The starting design is a 125-residue nanobody with no reliably predicted position on its target, a bacterial integron gene cassette protein.

Target sequence: MKSIQQETLEVLIRDQALRECRAVRVEGGWCLEGRIGLGWRPVRSRREAVRVWRSLTAVERFCVSVGLKTLTVEL

Starting nanobody: DVQLVESGGGLVQAGGSLRLSCAASGFTFSDYEMYWGRQAPGKGREWVSGIDDDGSTIAYASSVKGRFTISRDNAKNTLYLQMNNLKPEDTALYYCAKGPPSGGDLTPDSFGFYWGQGTQVTVSS

Computed backbone of the complex, before any changes:
């Protein structure tokens, strides 16, 4: 599966390589997706294929921690 | 020794056409997503278009969709941008970029964009 390891997001943002980032509602909470060029890639942790945050507040905290300035929310 | 050399820029009247080329070397061109970007004076870099390794997936910025066509020739290690119906707001330095490998996850070890030096496109009214 084409994904973005969550530790890579900070590098992508710092290097201005991340076009867009969005939070998408899924079962159990929210999935974060990034777009570098052609398609959306889900963010994963090292231990899990796709990371799910339980709330938008948790998503916001993570996005701030990696330096993201804007986020699109798809309800 | 990644090298990306853009060419085909120039001065053109509004409504005209240009075809940009990007000659690639120093990597296995056919394994990578490739992009065009542009930077107008006083603005940040704008993503224009992208194409995957075999050309089956293509995307455009909304400002150029229907007017620009990205393509690649993997046998010649060359990326192209056909620009039709050019407008003054298309005036910019156009860069090609080597993107990530088409087939894998983005990890801290696999990330790496390379940008060419660019070719100037100037569209007069």
């Amino acid at each position: 599966m084409k994904s973005i390891q969550q530790e890579t997001l900070e590098v992508l943002i710092r290097d201005q390589a991340l076009r867009e980032c969005r939070a998408v509602r899924v079962e159990g909470g929210w999935c974060l997706e990034g777009r570098i060029g052609l398609g959306w890639r889900p963010v994963r942790s090292r231990r899990e294929a796709v990371r799910v945050w339980r709330s938008l507040t948790a998503v916001e905290r993570f996005c701030v921690s990696v330096g993201l300035k804007t986020l699109t929310v798809e309800l | 020794d990644v090298q990306l050399v853009e060419s085909g820029g120039g001065l053109v009247q509004a409504g005209g056409s240009l075809r940009l080329s990007c000659a690639a070397s120093g990597f296995t061109f056919s394994d990578y997503e490739m992009y065009w970007g542009r930077q107008a004076p006083g603005k940040g870099r704008e993503w224009v278009s992208g194409i995957d390794d075999d050309g089956s997936t293509i995307a455009y910025a909304s400002s150029v969709k229907g007017r620009f066509t990205i393509s690649r020739d993997n046998a010649k290690n060359t990326l192209y941008l056909q620009m039709n119906n050019l407008k003054p707001e298309d005036t910019a330095l156009y860069y090609c970029a080597k993107g990530p490998p088409s087939g894998g996850d983005l990890t801290p070890d696999s990330f790496g964009f390379y940008w060419g030096q660019g070719t100037q496109v100037t569209v007069s009214s």

All structures and binding changes here are computed predictions, not experimental observations. Residues are numbered sequentially along each chain, without an antibody numbering scheme. Each mutant is made from, and compared with, the best nanobody so far, called the reference.

## Mutant 1

Neither E33 in the binder's CDR1 loop nor F113 in CDR3 has dependable contacts at the start. What do E33->D and F113->H do together?

Result: The predicted effect is negative. With a shorter acid and a more polar ring, the binder still has no settled position, so contacts cannot explain the decline.

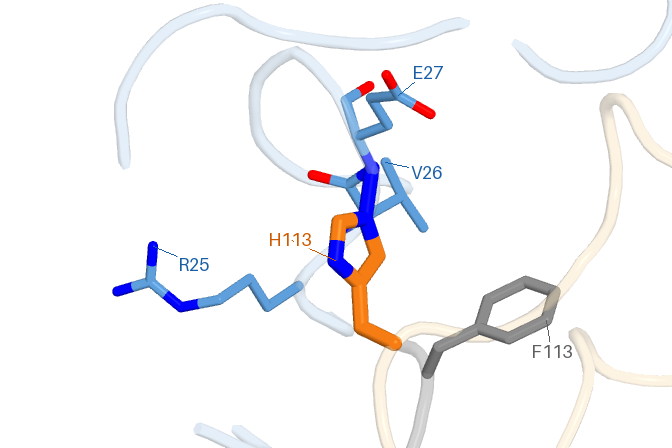
F113->H near target R25, V26 and E27, with the old binder overlaid on the new pose (old side chain gray, new one orange, target residues blue). Each close-up shows one of several predicted models, with close polar atoms joined by dashes; only those that persist from model to model count as bonds in the text.

## Mutant 2

P100->Y, G103->W and F111->I alter CDR3 residues that have no established partners. How does adding two aromatic side chains and removing another play out?

Result: The predicted effect is about neutral. Placement remains uncertain, and the starting design stays the reference.

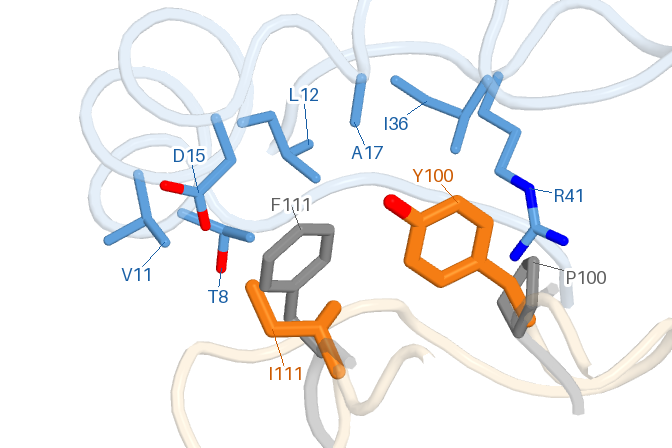
F111->I and P100->Y, with target T8, V11, L12, D15, A17, I36 and R41.

## Mutant 3

D105->N turns a CDR3 acid, also without known partners, into a neutral amide of similar size. Does that matter?

Result: The predicted effect is positive, and this mutant becomes the reference. The binder now has a defined position, with N105 hydrogen bonding to target S3 and Q5, including the Q5 backbone, and resting against target Q5 and R44. An amide can donate hydrogen bonds and costs less to bury than a charge, which may explain the gain.

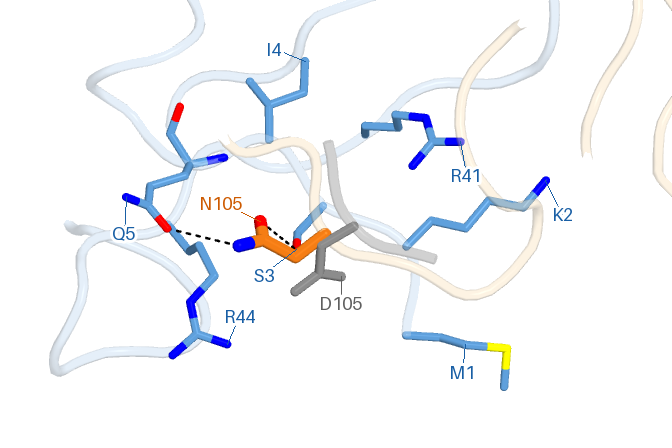
D105->N beside target S3, Q5, R41 and R44.

## Mutant 4

I58 in CDR2 grazes target L38. The G104 backbone hydrogen bonds to target S3 and R41, while L106 bonds through its backbone to target S3, Q5 and T8 and lies against I4 and R41. What follows from I58->V, G104->Q and L106->F?

Result: The predicted effect is strongly negative, and the binder loses its defined position. Larger side chains may crowd the closely paired backbones, though no single edit can be blamed.

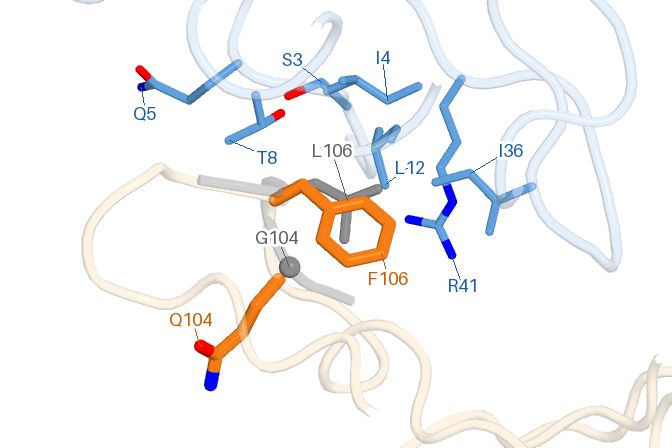
L106->F and G104->Q among target S3, I4, Q5, T8 and R41.

## Mutant 5

L106 pairs with the target backbone beside I4, and F113 rests on target A17 and I36. How does the design respond to L106->I and F113->Y?

Result: Both edits carry forward, as their predicted effect is positive. I106 keeps leucine's contacts, Y113 touches target A17 but not I36, and binder E33 loses a salt bridge to target K2. These contacts do not explain the gain, although beta-branched isoleucine may favor the extended backbone that pairing requires.

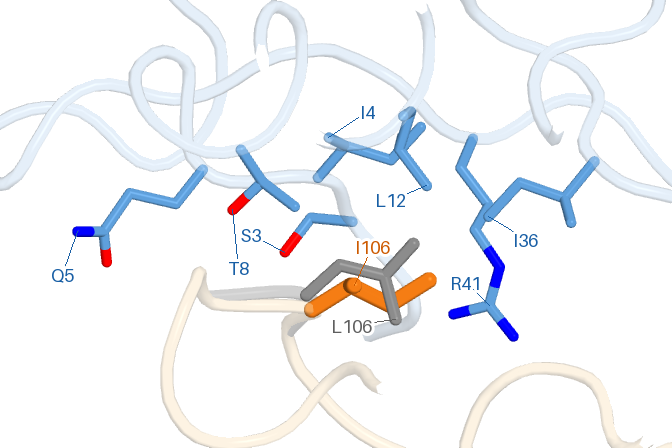
L106->I with target S3, I4, Q5, T8 and R41.

## Mutant 6

Binder P108 sits against E7 and T8 in a target helix. What happens with P108->D?

Result: A strongly negative effect is predicted, with no dependable placement. In this reference, losing proline's rigidity or bringing an acid near target E7 may unsettle the loop.

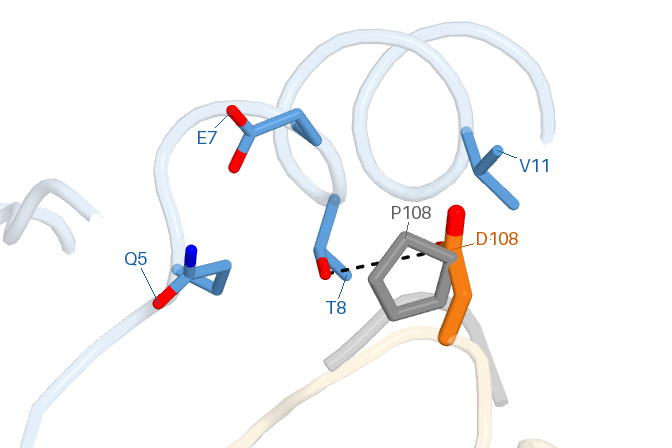
P108->D near target Q5, E7, T8 and V11.

## Mutant 7

P108->H puts a polar aromatic ring in place of the same proline, against target E7 and T8. How does it fare?

Result: The predicted effect is negative. H108 keeps both contacts, reaches target V11 and hydrogen bonds to target T8, while binder I106 loses its backbone bond to T8. The added contacts may not compensate for that loss or for a more flexible loop.

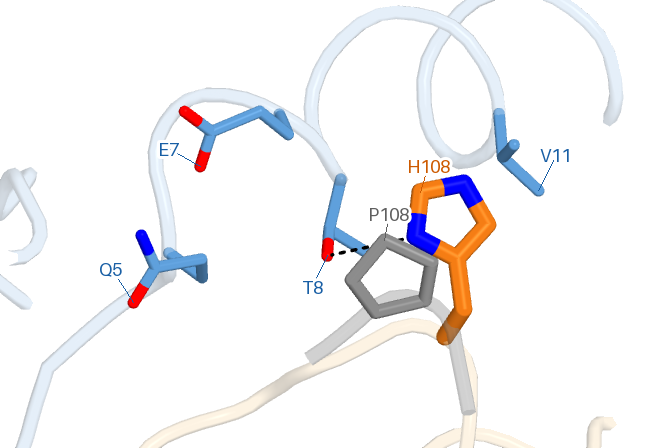
P108->H near target Q5, E7, T8 and V11.

## Mutant 8

P108 touches target E7 and T8, F111 lies on target T8, V11, L12 and A17, and G112 has no consistent partner. What comes of combining P108->D, F111->W and G112->R?

Result: The predicted effect is positive, and all three edits enter the reference. W111 covers target L12, D15 and A17, R112 forms a salt bridge with target D15, and D108 makes no lasting contact. Binder E33 and Y35 now bond to the target L38 backbone, giving up their contacts with target R41, I36 and G37. The larger ring and new charge pair may offset or remove the penalty that P108->D carries alone.

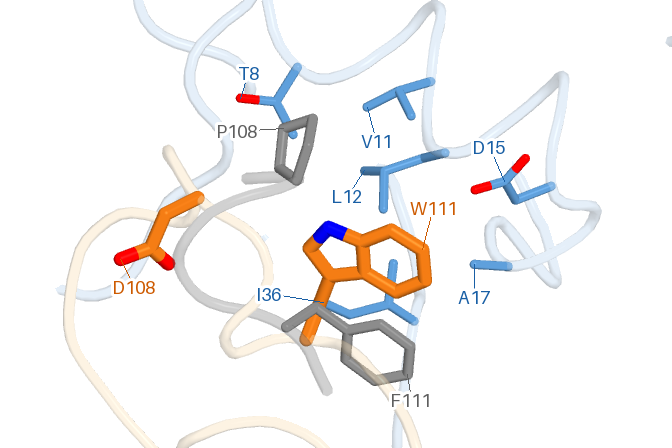
F111->W and P108->D with target T8, V11, L12, D15 and A17, the old binder superimposed on the new pose.

## Mutant 9

W111 spreads over target L12, D15 and A17. What does W111->E do?

Result: The predicted effect is strongly negative, and the binder can no longer be placed reliably. Glutamate probably covers the nonpolar patch poorly and repels target D15.

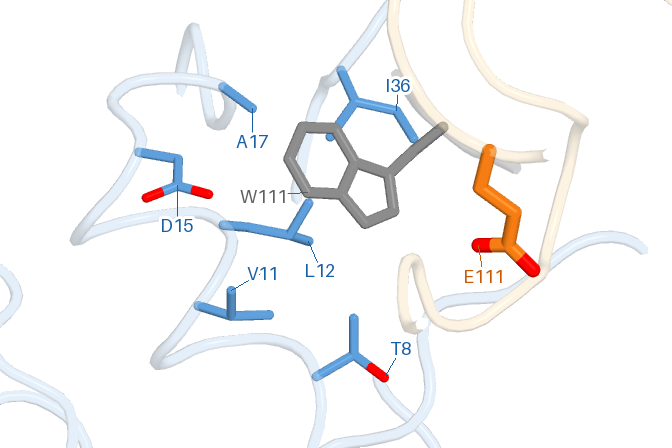
W111->E by target L12, D15 and A17, with the mutant overlaid on the reference pose.

## Mutant 10

N105 and I106 hydrogen bond to target S3 and Q5, I106 also touches target I4, I36 and R41, and W111 covers the patch around target L12. What if N105->D, I106->L and W111->F restore the original residues?

Result: Together their predicted effect is strongly negative, leaving no clear pose. D105 is the likeliest cause, since mutant 3 has a defined position with both L106 and F111, but the edits are not separated here.

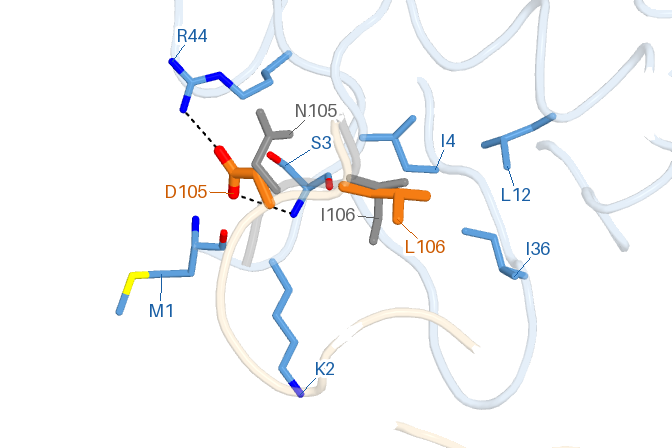
I106->L and N105->D with target S3, I4, L12, I36 and R44.

## Mutant 11

G104 hydrogen bonds through its backbone to target R41 and the backbone of target S3. What is the effect of adding a methyl group with G104->A?

Result: The predicted effect is strongly negative, and placement becomes uncertain. The loop may need backbone angles that favor glycine, or may lack room for a side chain.

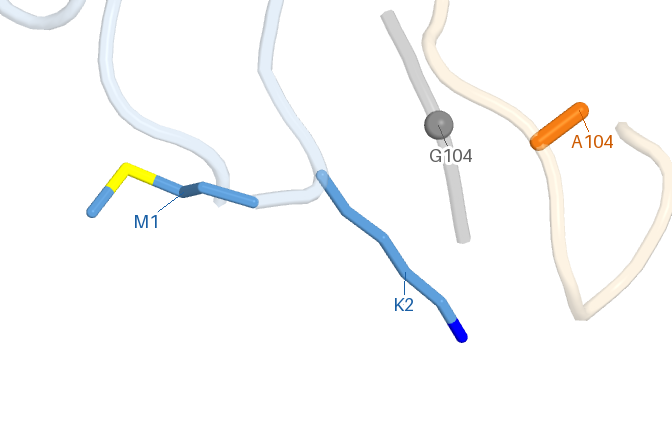
G104->A next to target M1 and K2.

## Mutant 12

S110 in CDR3 makes no persistent contact with the target. Does S110->N change anything?

Result: A positive predicted effect makes this the reference. N110 has no regular partner either, but binder D108 gains hydrogen bonds to target T8, and the binder S102 backbone bonds to target R41. Binder I106 loses its bond to target T8, and binder T107 its contact with target Q5. The benefit is probably indirect, through a change in loop shape.

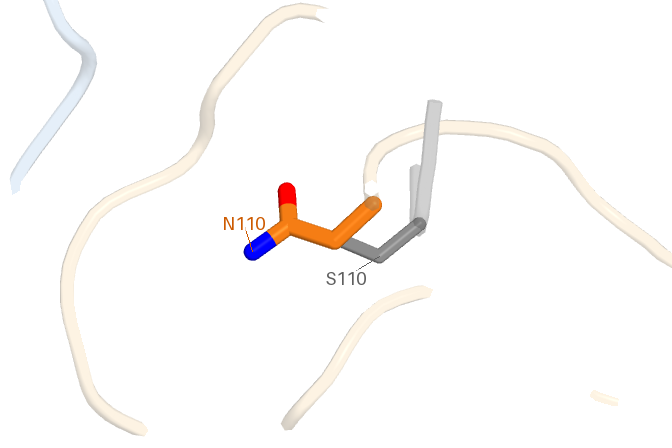
S110->N, with no target residue near enough to be shown.

## Mutant 13

I106 nestles against target I4, I36 and R41, and W111 against target L12, D15 and A17. Y113 now hydrogen bonds to target R19 and the I36 backbone. What do I106->E, W111->Y and Y113->F bring?

Result: The predicted effect is strongly negative, with no trustworthy pose. A charge among nonpolar neighbors, a smaller ring and a missing hydroxyl could each contribute.

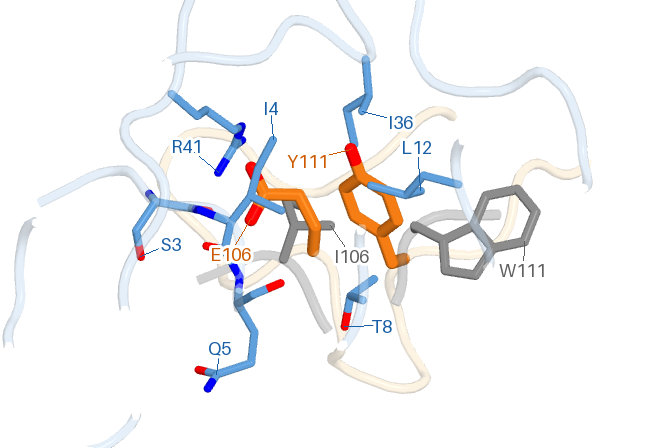
W111->Y and I106->E with target I4, L12, I36 and R41, the mutant superimposed on the reference pose.

## Mutant 14

Y113->K puts a flexible, positively charged side chain where tyrosine bonds to target R19 and the I36 backbone. Which way does the prediction move?

Result: The predicted effect is strongly negative. K113 finds no stable partner, and binder E33 and Y35 lose their bonds to target L38. Binder E33 instead forms salt bridges with target K2 and R41, and binder W47 meets target R19. Losing tyrosine's bonds, perhaps with repulsion from R19, seems to shift the interface.

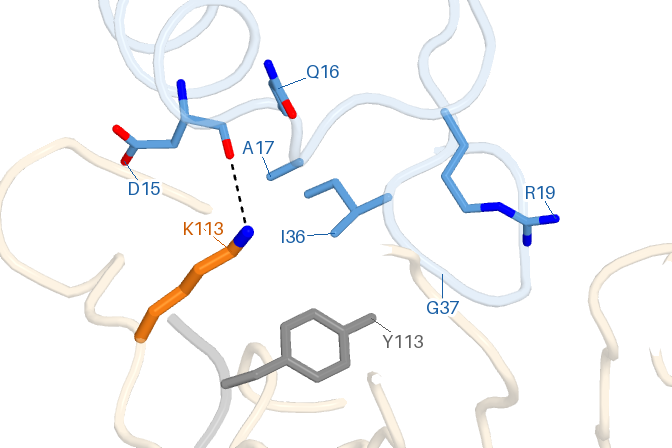
Y113->K near target D15, A17, R19 and I36.

## Mutant 15

R112 forms a salt bridge with target D15. How does R112->N, a shorter and neutral substitute, compare?

Result: Its predicted effect is negative. N112 makes no sustained contact, and binder E33 and Y35 trade target L38 for target R41, I36 and G37. This reverses the shift in mutant 8, suggesting that the salt bridge also helps set where CDR1 lands.

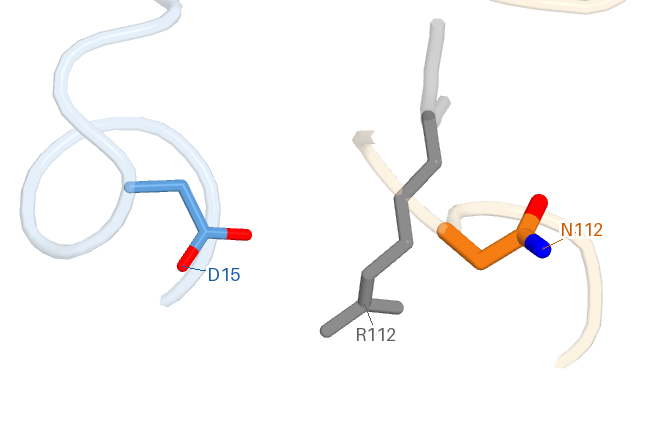
R112->N with target D15.

## Mutant 16

Y35 touches target L38 and bonds to its backbone. The P101 and G104 backbones bond to target R41, and G104 also pairs with target S3. What results from Y35->F, P101->V and G104->A?

Result: The combined predicted effect is strongly negative. F35 touches target G37 and L38 without the hydrogen bond, V101 has no lasting contact, and A104 keeps target R41 but loses S3. New contacts elsewhere, such as binder I106 on target L12, do not compensate. Mutant 11 makes G104->A a likely contributor.

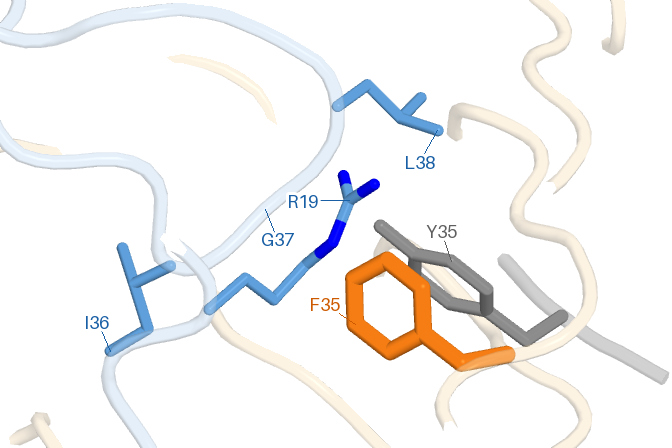
Y35->F beside target R19, I36, G37 and L38.

## What this target wants

Mutant 12 is the best design overall, with a strongly positive predicted effect relative to the start. It carries D105->N, L106->I, P108->D, S110->N, F111->W, G112->R and F113->Y, all in CDR3.

Final nanobody: DVQLVESGGGLVQAGGSLRLSCAASGFTFSDYEMYWGRQAPGKGREWVSGIDDDGSTIAYASSVKGRFTISRDNAKNTLYLQMNNLKPEDTALYYCAKGPPSGGNITDDNWRYYWGQGTQVTVSS

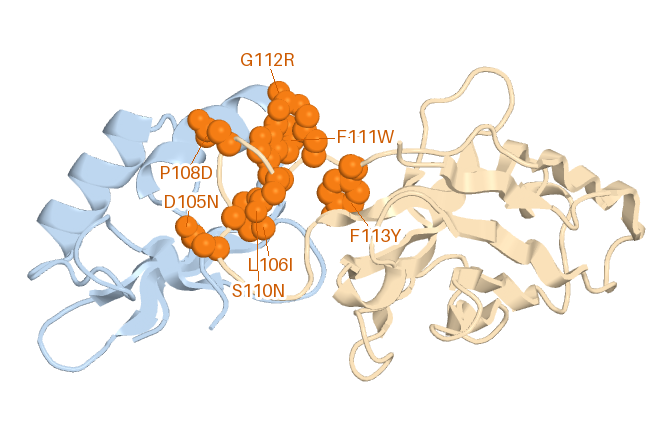
The whole final complex, with the target pale blue, the binder pale orange and side chains that differ from the start as orange spheres.

The predictions favor a CDR3 that pairs with the target backbone at S3 and Q5. This stretch of the binder does best with glycine at 104, a neutral amide at 105 and a branched nonpolar side chain at 106, against target I4, I36 and R41.

Further along, they favor a large aromatic at 111 over target L12 and A17, arginine at 112 for target D15, and tyrosine at 113 for target R19 and the I36 backbone. Binder E33 and Y35 add hydrogen bonds to the target L38 backbone. Binder N110 appears to help indirectly, and the value of D108 depends on its neighbors.

The predictions disfavor a side chain at binder position 104, acids at 105, 111 and possibly 106, lysine at 113, and loss of the salt bridge at 112.